User: The target is a DUF5753 domain-containing protein from the Terrabacteria group.

Target sequence: MTETMSGTTERTTVFKAPRGGVMTEEVGVITGELELLTAAEPDGTLVLRIRYAGAAEWYTVAGGPFRLHDPRDHEVLHEVLVSLLHRPQP

Starting binder: SLKEFFVNQAIKFAENVLKEVYRELGLKSGEELDLTDPKTKKYAKEATRKEKKKLAQIKNKKIRHWAKIASEVFLNQYLKGGKIIAHFPNQ

Computed backbone of the complex, before any changes:
Amino acid sequence: MTETMSGTTERTTVFKAPRGGVMTEEVGVITGELELLTAAEPDGTLVLRIRYAGAAEWYTVAGGPFRLHDPRDHEVLHEVLVSLLHRPQP
Amino acid sequence: SLKEFFVNQAIKFAENVLKEVYRELGLKSGEELDLTDPKTKKYAKEATRKEKKKLAQIKNKKIRHWAKIASEVFLNQYLKGGKIIAHFPNQ
Repeated sequence: MTETMSGTTERTTVFKAPRGGVMTEEVGVITGELELLTAAEPDGTLVLRIRYAGAAEWYTVAGGPFRLHDPRDHEVLHEVLVSLLHRPQP
Repeated sequence: SLKEFFVNQAIKFAENVLKEVYRELGLKSGEELDLTDPKTKKYAKEATRKEKKKLAQIKNKKIRHWAKIASEVFLNQYLKGGKIIAHFPNQ
């Protein structure tokens, strides 16, 4: 729940990757302790990024760019995505 | 709750896509699916389009858009990484 000076709203959650890891666009699957960042721009653009916890480099969660119709929904979407990314692969 | 709705919708979306891909390839529940195969990718794209049409029936424009985002993010976690094995309850 960190805001930038430009009005962009960011939310981050650290979680342990499920078995099978989390898929990124840049480097494929990453594992271990990960950090999901979602950033909602004032125009409704939603950016999903993920990294190894503590690392400097961010990767892109597949899909996107996405769009929020209402910035107030950012928290719910963030929690939904964390819940989904926690699920083990089949 | 709204969170549970989107989570359950995303899970159902992914299950339906995978079921259709298995059916088109003649694979049974529990058999290995090779996601690097171009034919498999083609069927996955077609099945995804069909499931998106079902999401388009959601009347609320905002909820429809959110369901699409959650479903696509979750499905992409299944469709990457080469080979998977899926089990479908009661076919």

Expert: All structures and binding effects here are computed predictions, not measurements.

User: Does I85M reduce how well the binder holds onto the target?

Expert: No, the predicted hold is about the same. Isoleucine and methionine at this binder loop position both only graze target Pro90. The starting design remains the incumbent, the best so far and the base for the next edit.

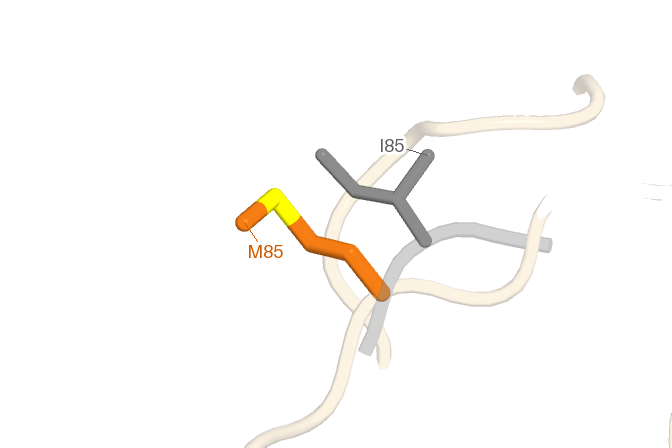
I85M, with the old side chain gray and the new one orange; target residues, blue in close-ups, are too distant to appear here. These views use one predicted model apiece and draw its polar contacts as dashes; the description keeps to bonds found in a majority of the models.

User: Would you expect K62Y with K80F to destabilise the complex?

Expert: Yes, it is predicted to be less stable, so neither edit is kept. In the incumbent's third helix, Lys62 forms salt bridges with target Asp70 and Asp73, and Lys80 rests against target Met23. Tyrosine cannot pair charges that way, which may explain the loss, but the edits come together and the variant's placement is uncertain.

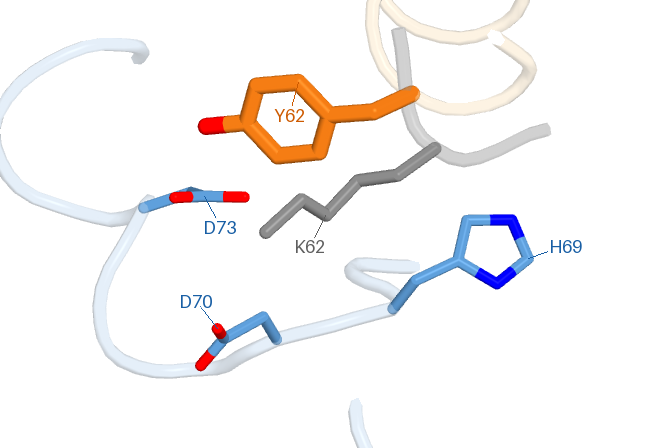
K62Y, overlaid on the incumbent's pose, near target His69, Asp70 and Asp73.

User: Briefly: G81N and binding?

Expert: Essentially no predicted effect. Binder Gly81, in the third helix, only brushes target Met23. Asparagine hydrogen-bonds to target Gln89, apparently too small a gain to displace the incumbent.

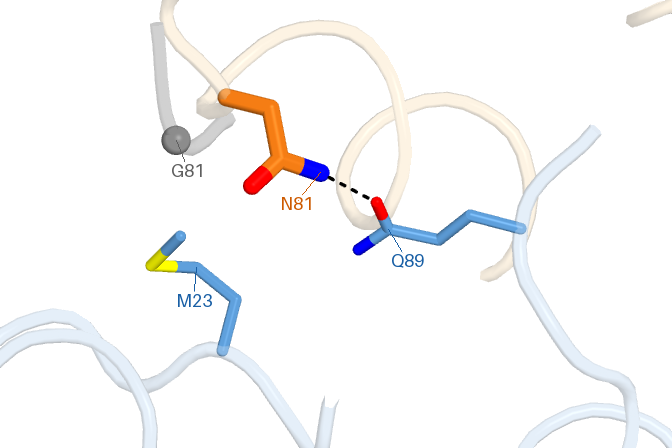
G81N with target Met23 and Gln89.

User: Should I prioritize K80R when choosing which binders to make?

Expert: There is no particular reason to; predicted binding is unchanged and the incumbent stays. Arginine keeps the contact with target Met23, reaches target Ala62 and forms a salt bridge with target Glu25. The contacts don't explain why this brings no benefit.

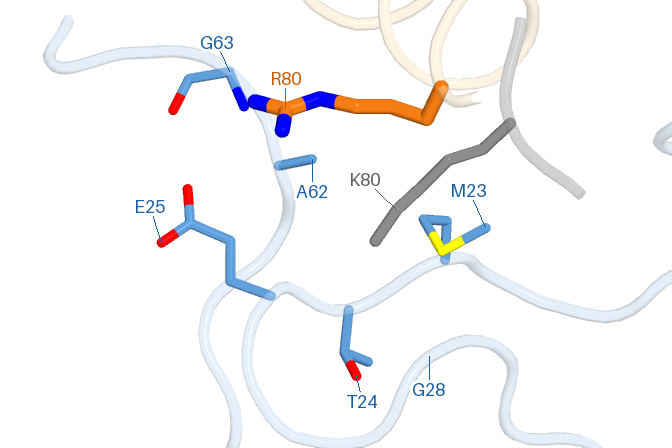
K80R with target Met23, Glu25 and Ala62.

User: So if I introduce V73M and N76Y, does binding go down?

Expert: No, it is predicted to hold steady, and the incumbent stands. In the binder's third helix, Val73 sits against the target's hydrophobic Phe66 and Leu81, while Asn76 skims target Ala62 and Gly63. The variant cannot be placed reliably, so its contacts are unknown.

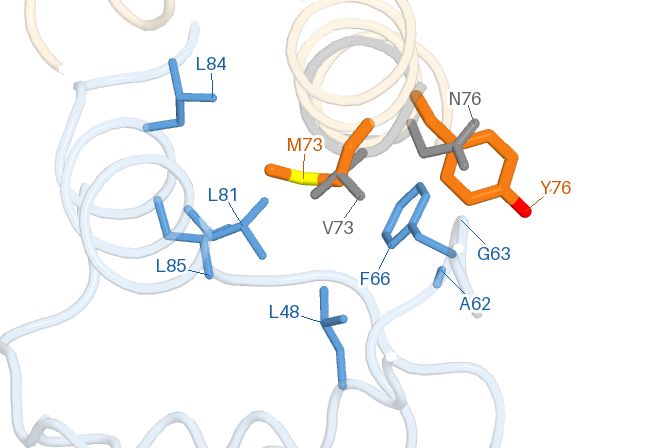
V73M and N76Y with target Ala62, Gly63, Phe66 and Leu81.

User: Does G81R loosen the binder's hold?

Expert: No, the predicted hold becomes far firmer, making this the incumbent. Where glycine hardly reaches the target, arginine hydrogen-bonds to the backbone of target Gly20 and Gly21 and lies against target Met23 and Gln89. Its length and hydrogen-bond donors probably suit the target's glycine-bearing loop, to which the shorter asparagine does not bond.

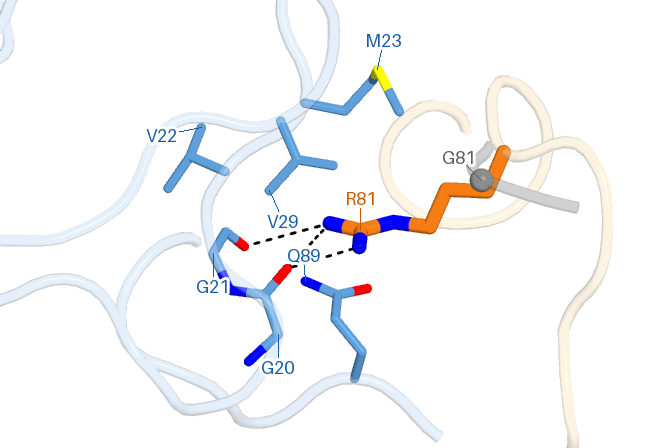
G81R with target Gly20, Gly21, Met23 and Gln89.

User: Would you expect F6L with K62R to destabilise the complex?

Expert: No, the modelled complex is stabilised, and both edits join the incumbent. In the binder's first helix, Leu6 meets target Val80 as phenylalanine does, and Leu2 now reaches target Val76. Binder Arg62 preserves the salt bridges to target Asp70 and Asp73, though it nears the target's positive Arg72. This round cannot separate the edits' contributions.

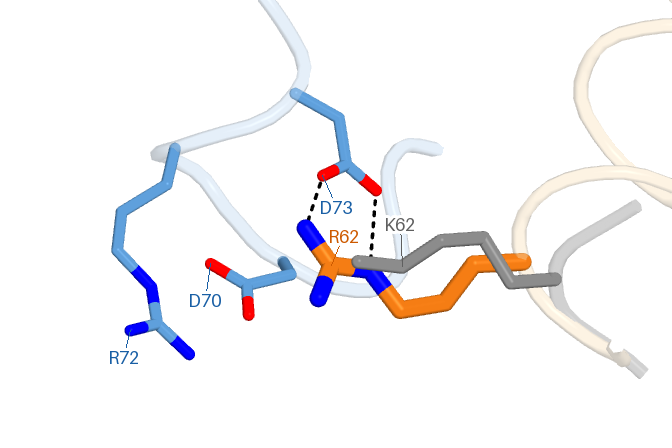
K62R with target Asp70, Arg72 and Asp73.

User: Briefly: F74R and binding?

Expert: No appreciable computed effect, so it is not kept. Binder Phe74, in the third helix, leans on target Leu84 and Arg87; arginine instead hydrogen-bonds to the backbone of target Pro88. Binder Val7 gains contact with target Leu84, while binder Leu2 loses target Val76. These exchanges may cancel out.

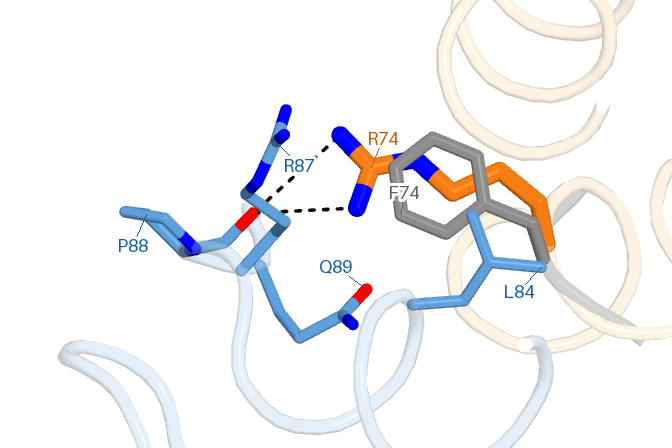
F74R with target Leu84, Arg87 and Pro88.

User: Should I prioritize Q77I with A86Y?

Expert: No, keep the incumbent; predicted binding falls sharply. Binder Gln77, in the third helix, touches target Met23 and Leu85 and hydrogen-bonds to that methionine's backbone. Isoleucine's nonpolar side chain retains only Leu85. Tyr86, in a binder loop, adds contact with target Pro90, while binder Arg62 sits less snugly against target Asp70. The lost hydrogen bond is a plausible cause, though neither edit is tested alone.

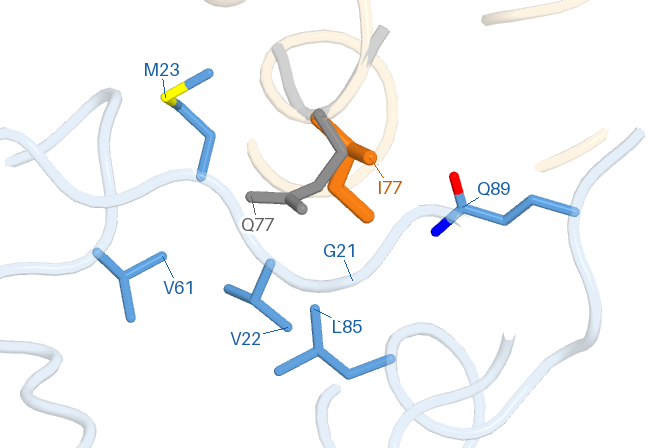
Q77I with target Val22, Met23 and Leu85.

User: So if I introduce V7I and R81K, does binding go down?

Expert: Yes, predicted binding drops, and both edits are left behind. Binder Ile7 keeps target Val80 and adds target Ser83. Binder Lys81 still bonds to target Gly20 and gains target Val29, but loses the bond to target Gly21. A new salt bridge from binder Lys3 to target Glu79 does not rescue the pair. Arginine's broader tip may span that backbone better, although V7I could also contribute.

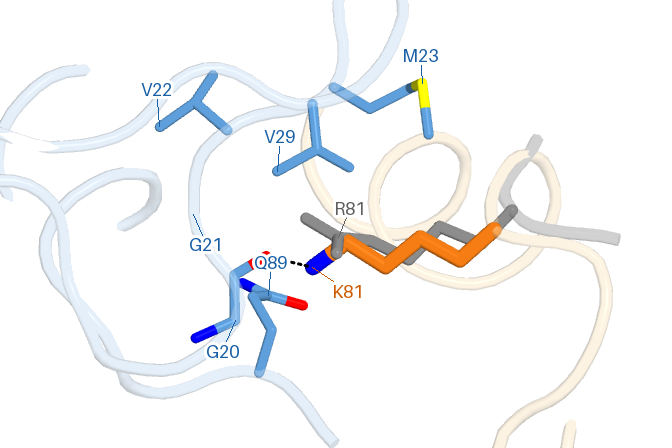
R81K with target Gly20, Gly21, Met23 and Val29.

User: Does I11L weaken the hold on the target?

Expert: No, the modelled hold is much the same, so the incumbent stays. Either side chain at this first-helix position meets target Arg87. Leucine adds target Leu84, while binder Leu2 loses target Val76, apparently an even trade.

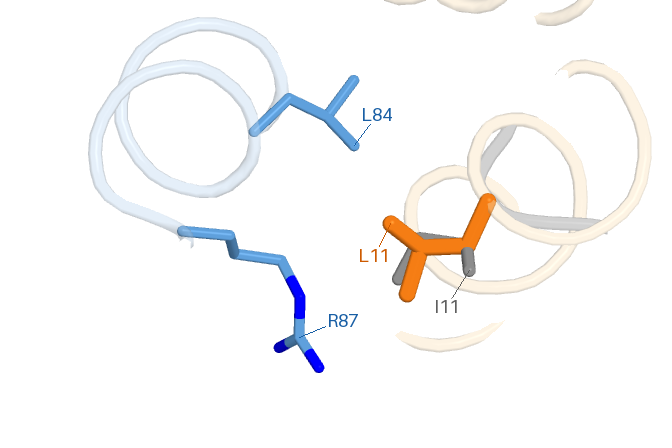
I11L with target Leu84 and Arg87.

User: Would you expect W66L to destabilise the complex?

Expert: No, it is predicted to be more stable, and this variant becomes the incumbent. Binder Trp66, in the third helix, hydrogen-bonds to target Asp73. Leucine gives up that bond but nestles against target Asp73 and Leu77, suggesting that a smaller hydrophobic side chain fits this target helix better. Binder Arg62 also settles against target Asp73, losing its salt bridge to target Asp70 but escaping the like charge of target Arg72.

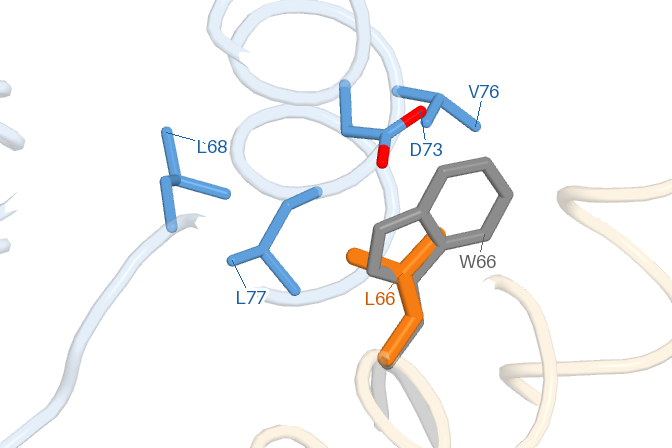
W66L with target Asp73, Val76 and Leu77.

User: Briefly: L6G plus L66R, and binding?

Expert: They greatly impair predicted binding and are dropped. Binder Gly6 scarcely reaches target Val80. Binder Arg66 forms a salt bridge with target Asp73 but trades target Leu77 for Val76. The binder shifts, and its Leu2 and Phe74 lose target Val76 and Arg87, respectively. Lost hydrophobic contact and glycine's tendency to loosen helices could both matter; neither edit can be singled out.

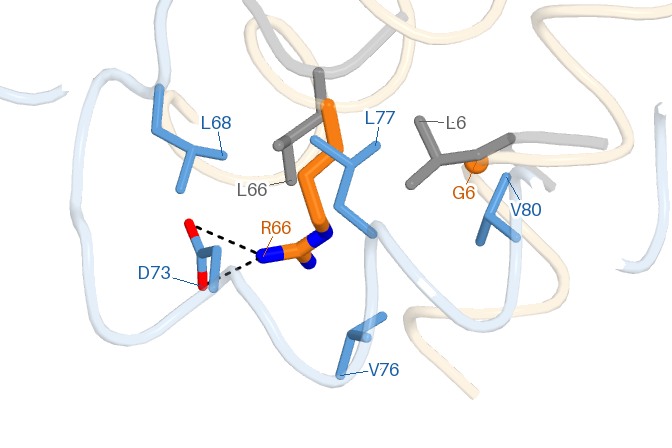
L66R and L6G with target Asp73, Val76, Leu77 and Val80.

User: Should I prioritize H65Q?

Expert: Not especially; computed binding is level, so the incumbent stands. Like histidine, glutamine in the binder's third helix hydrogen-bonds to the backbone of target Arg67 and touches target His69, which may explain the tie. It also reaches target Leu68, while binder Arg62 regains both its salt bridge to target Asp70 and its proximity to target Arg72.

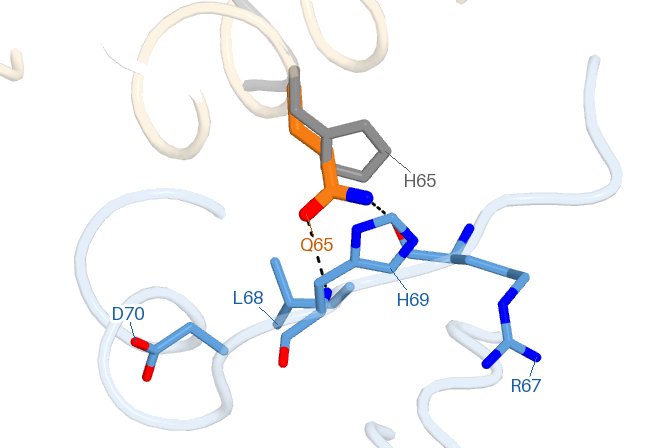
H65Q with target Arg67, Leu68 and His69.

User: So if I introduce F74W and Y78R, does binding go down?

Expert: No, it is expected to hold steady, and the incumbent remains. Binder Trp74 keeps target Leu84 and Arg87 and adds target Gln89, while binder Arg78 rests on target Pro90 as tyrosine does. The replacements seem to do much the same jobs.

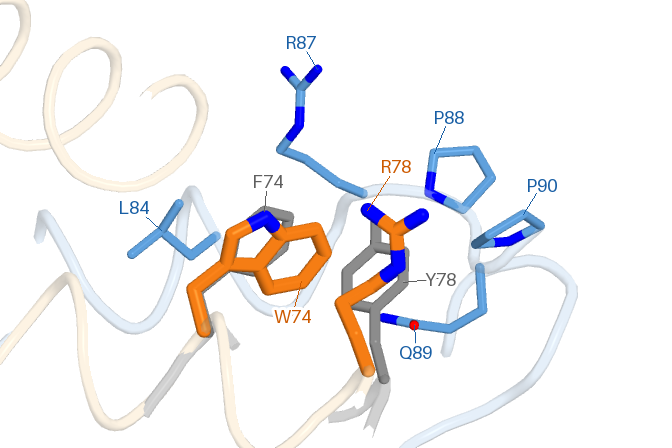
F74W and Y78R with target Leu84, Arg87, Gln89 and Pro90.

User: Does K3E with F74L reduce the binder's hold?

Expert: No, the predicted hold is essentially unaffected, and neither edit is kept. Binder Glu3, in the first helix, still touches target Glu79 and Val80, despite bringing negative charges together. Binder Leu74 keeps target Leu84 but loses target Arg87. The contacts don't explain why these changes are tolerated.

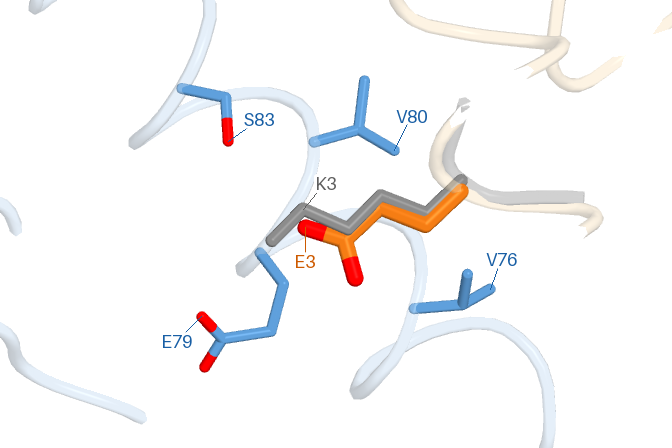
K3E with target Glu79 and Val80.

User: Which design ranks best overall, and what does this target want?

Expert: The incumbent carrying F6L, K62R, W66L and G81R ranks best. It is predicted to bind far better than the start, with a confidently modelled interface.

Final binder: SLKEFLVNQAIKFAENVLKEVYRELGLKSGEELDLTDPKTKKYAKEATRKEKKKLAQIKNKRIRHLAKIASEVFLNQYLKRGKIIAHFPNQ

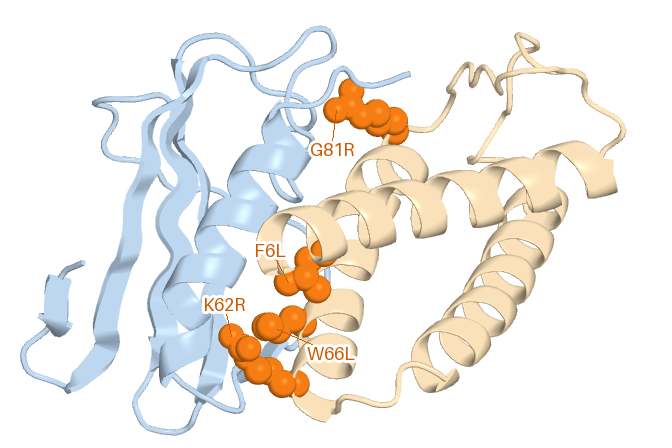
The final complex, with the target pale blue, the binder pale orange and side chains that differ from the start as orange spheres.

The predictions favor hydrophobic contact from the binder's first and third helices. Binder Leu6 and Val7 cover target Val80, binder Leu66 and Ile69 meet target Leu77, and binder Val73 sits against target Phe66 and Leu81. At binder position 66, leucine outranks tryptophan.

Around that patch, they favor polar side chains that reach the target's backbone. The clearest case is binder Arg81 at target Gly20 and Gly21, probably joined by binder Gln77 at target Met23. Histidine or glutamine serves at binder position 65, and a positive charge at 62 appears to suit target Asp73. Binder position 74 tolerates varied side chains, and added contacts alone do not ensure a predicted gain.

The predictions disfavor variants that remove the charges at binder positions 62 and 80, put isoleucine at 77, swap Arg81 for lysine, or combine glycine at 6 with arginine at 66. Each warning comes from paired edits, so the individual causes remain inferences.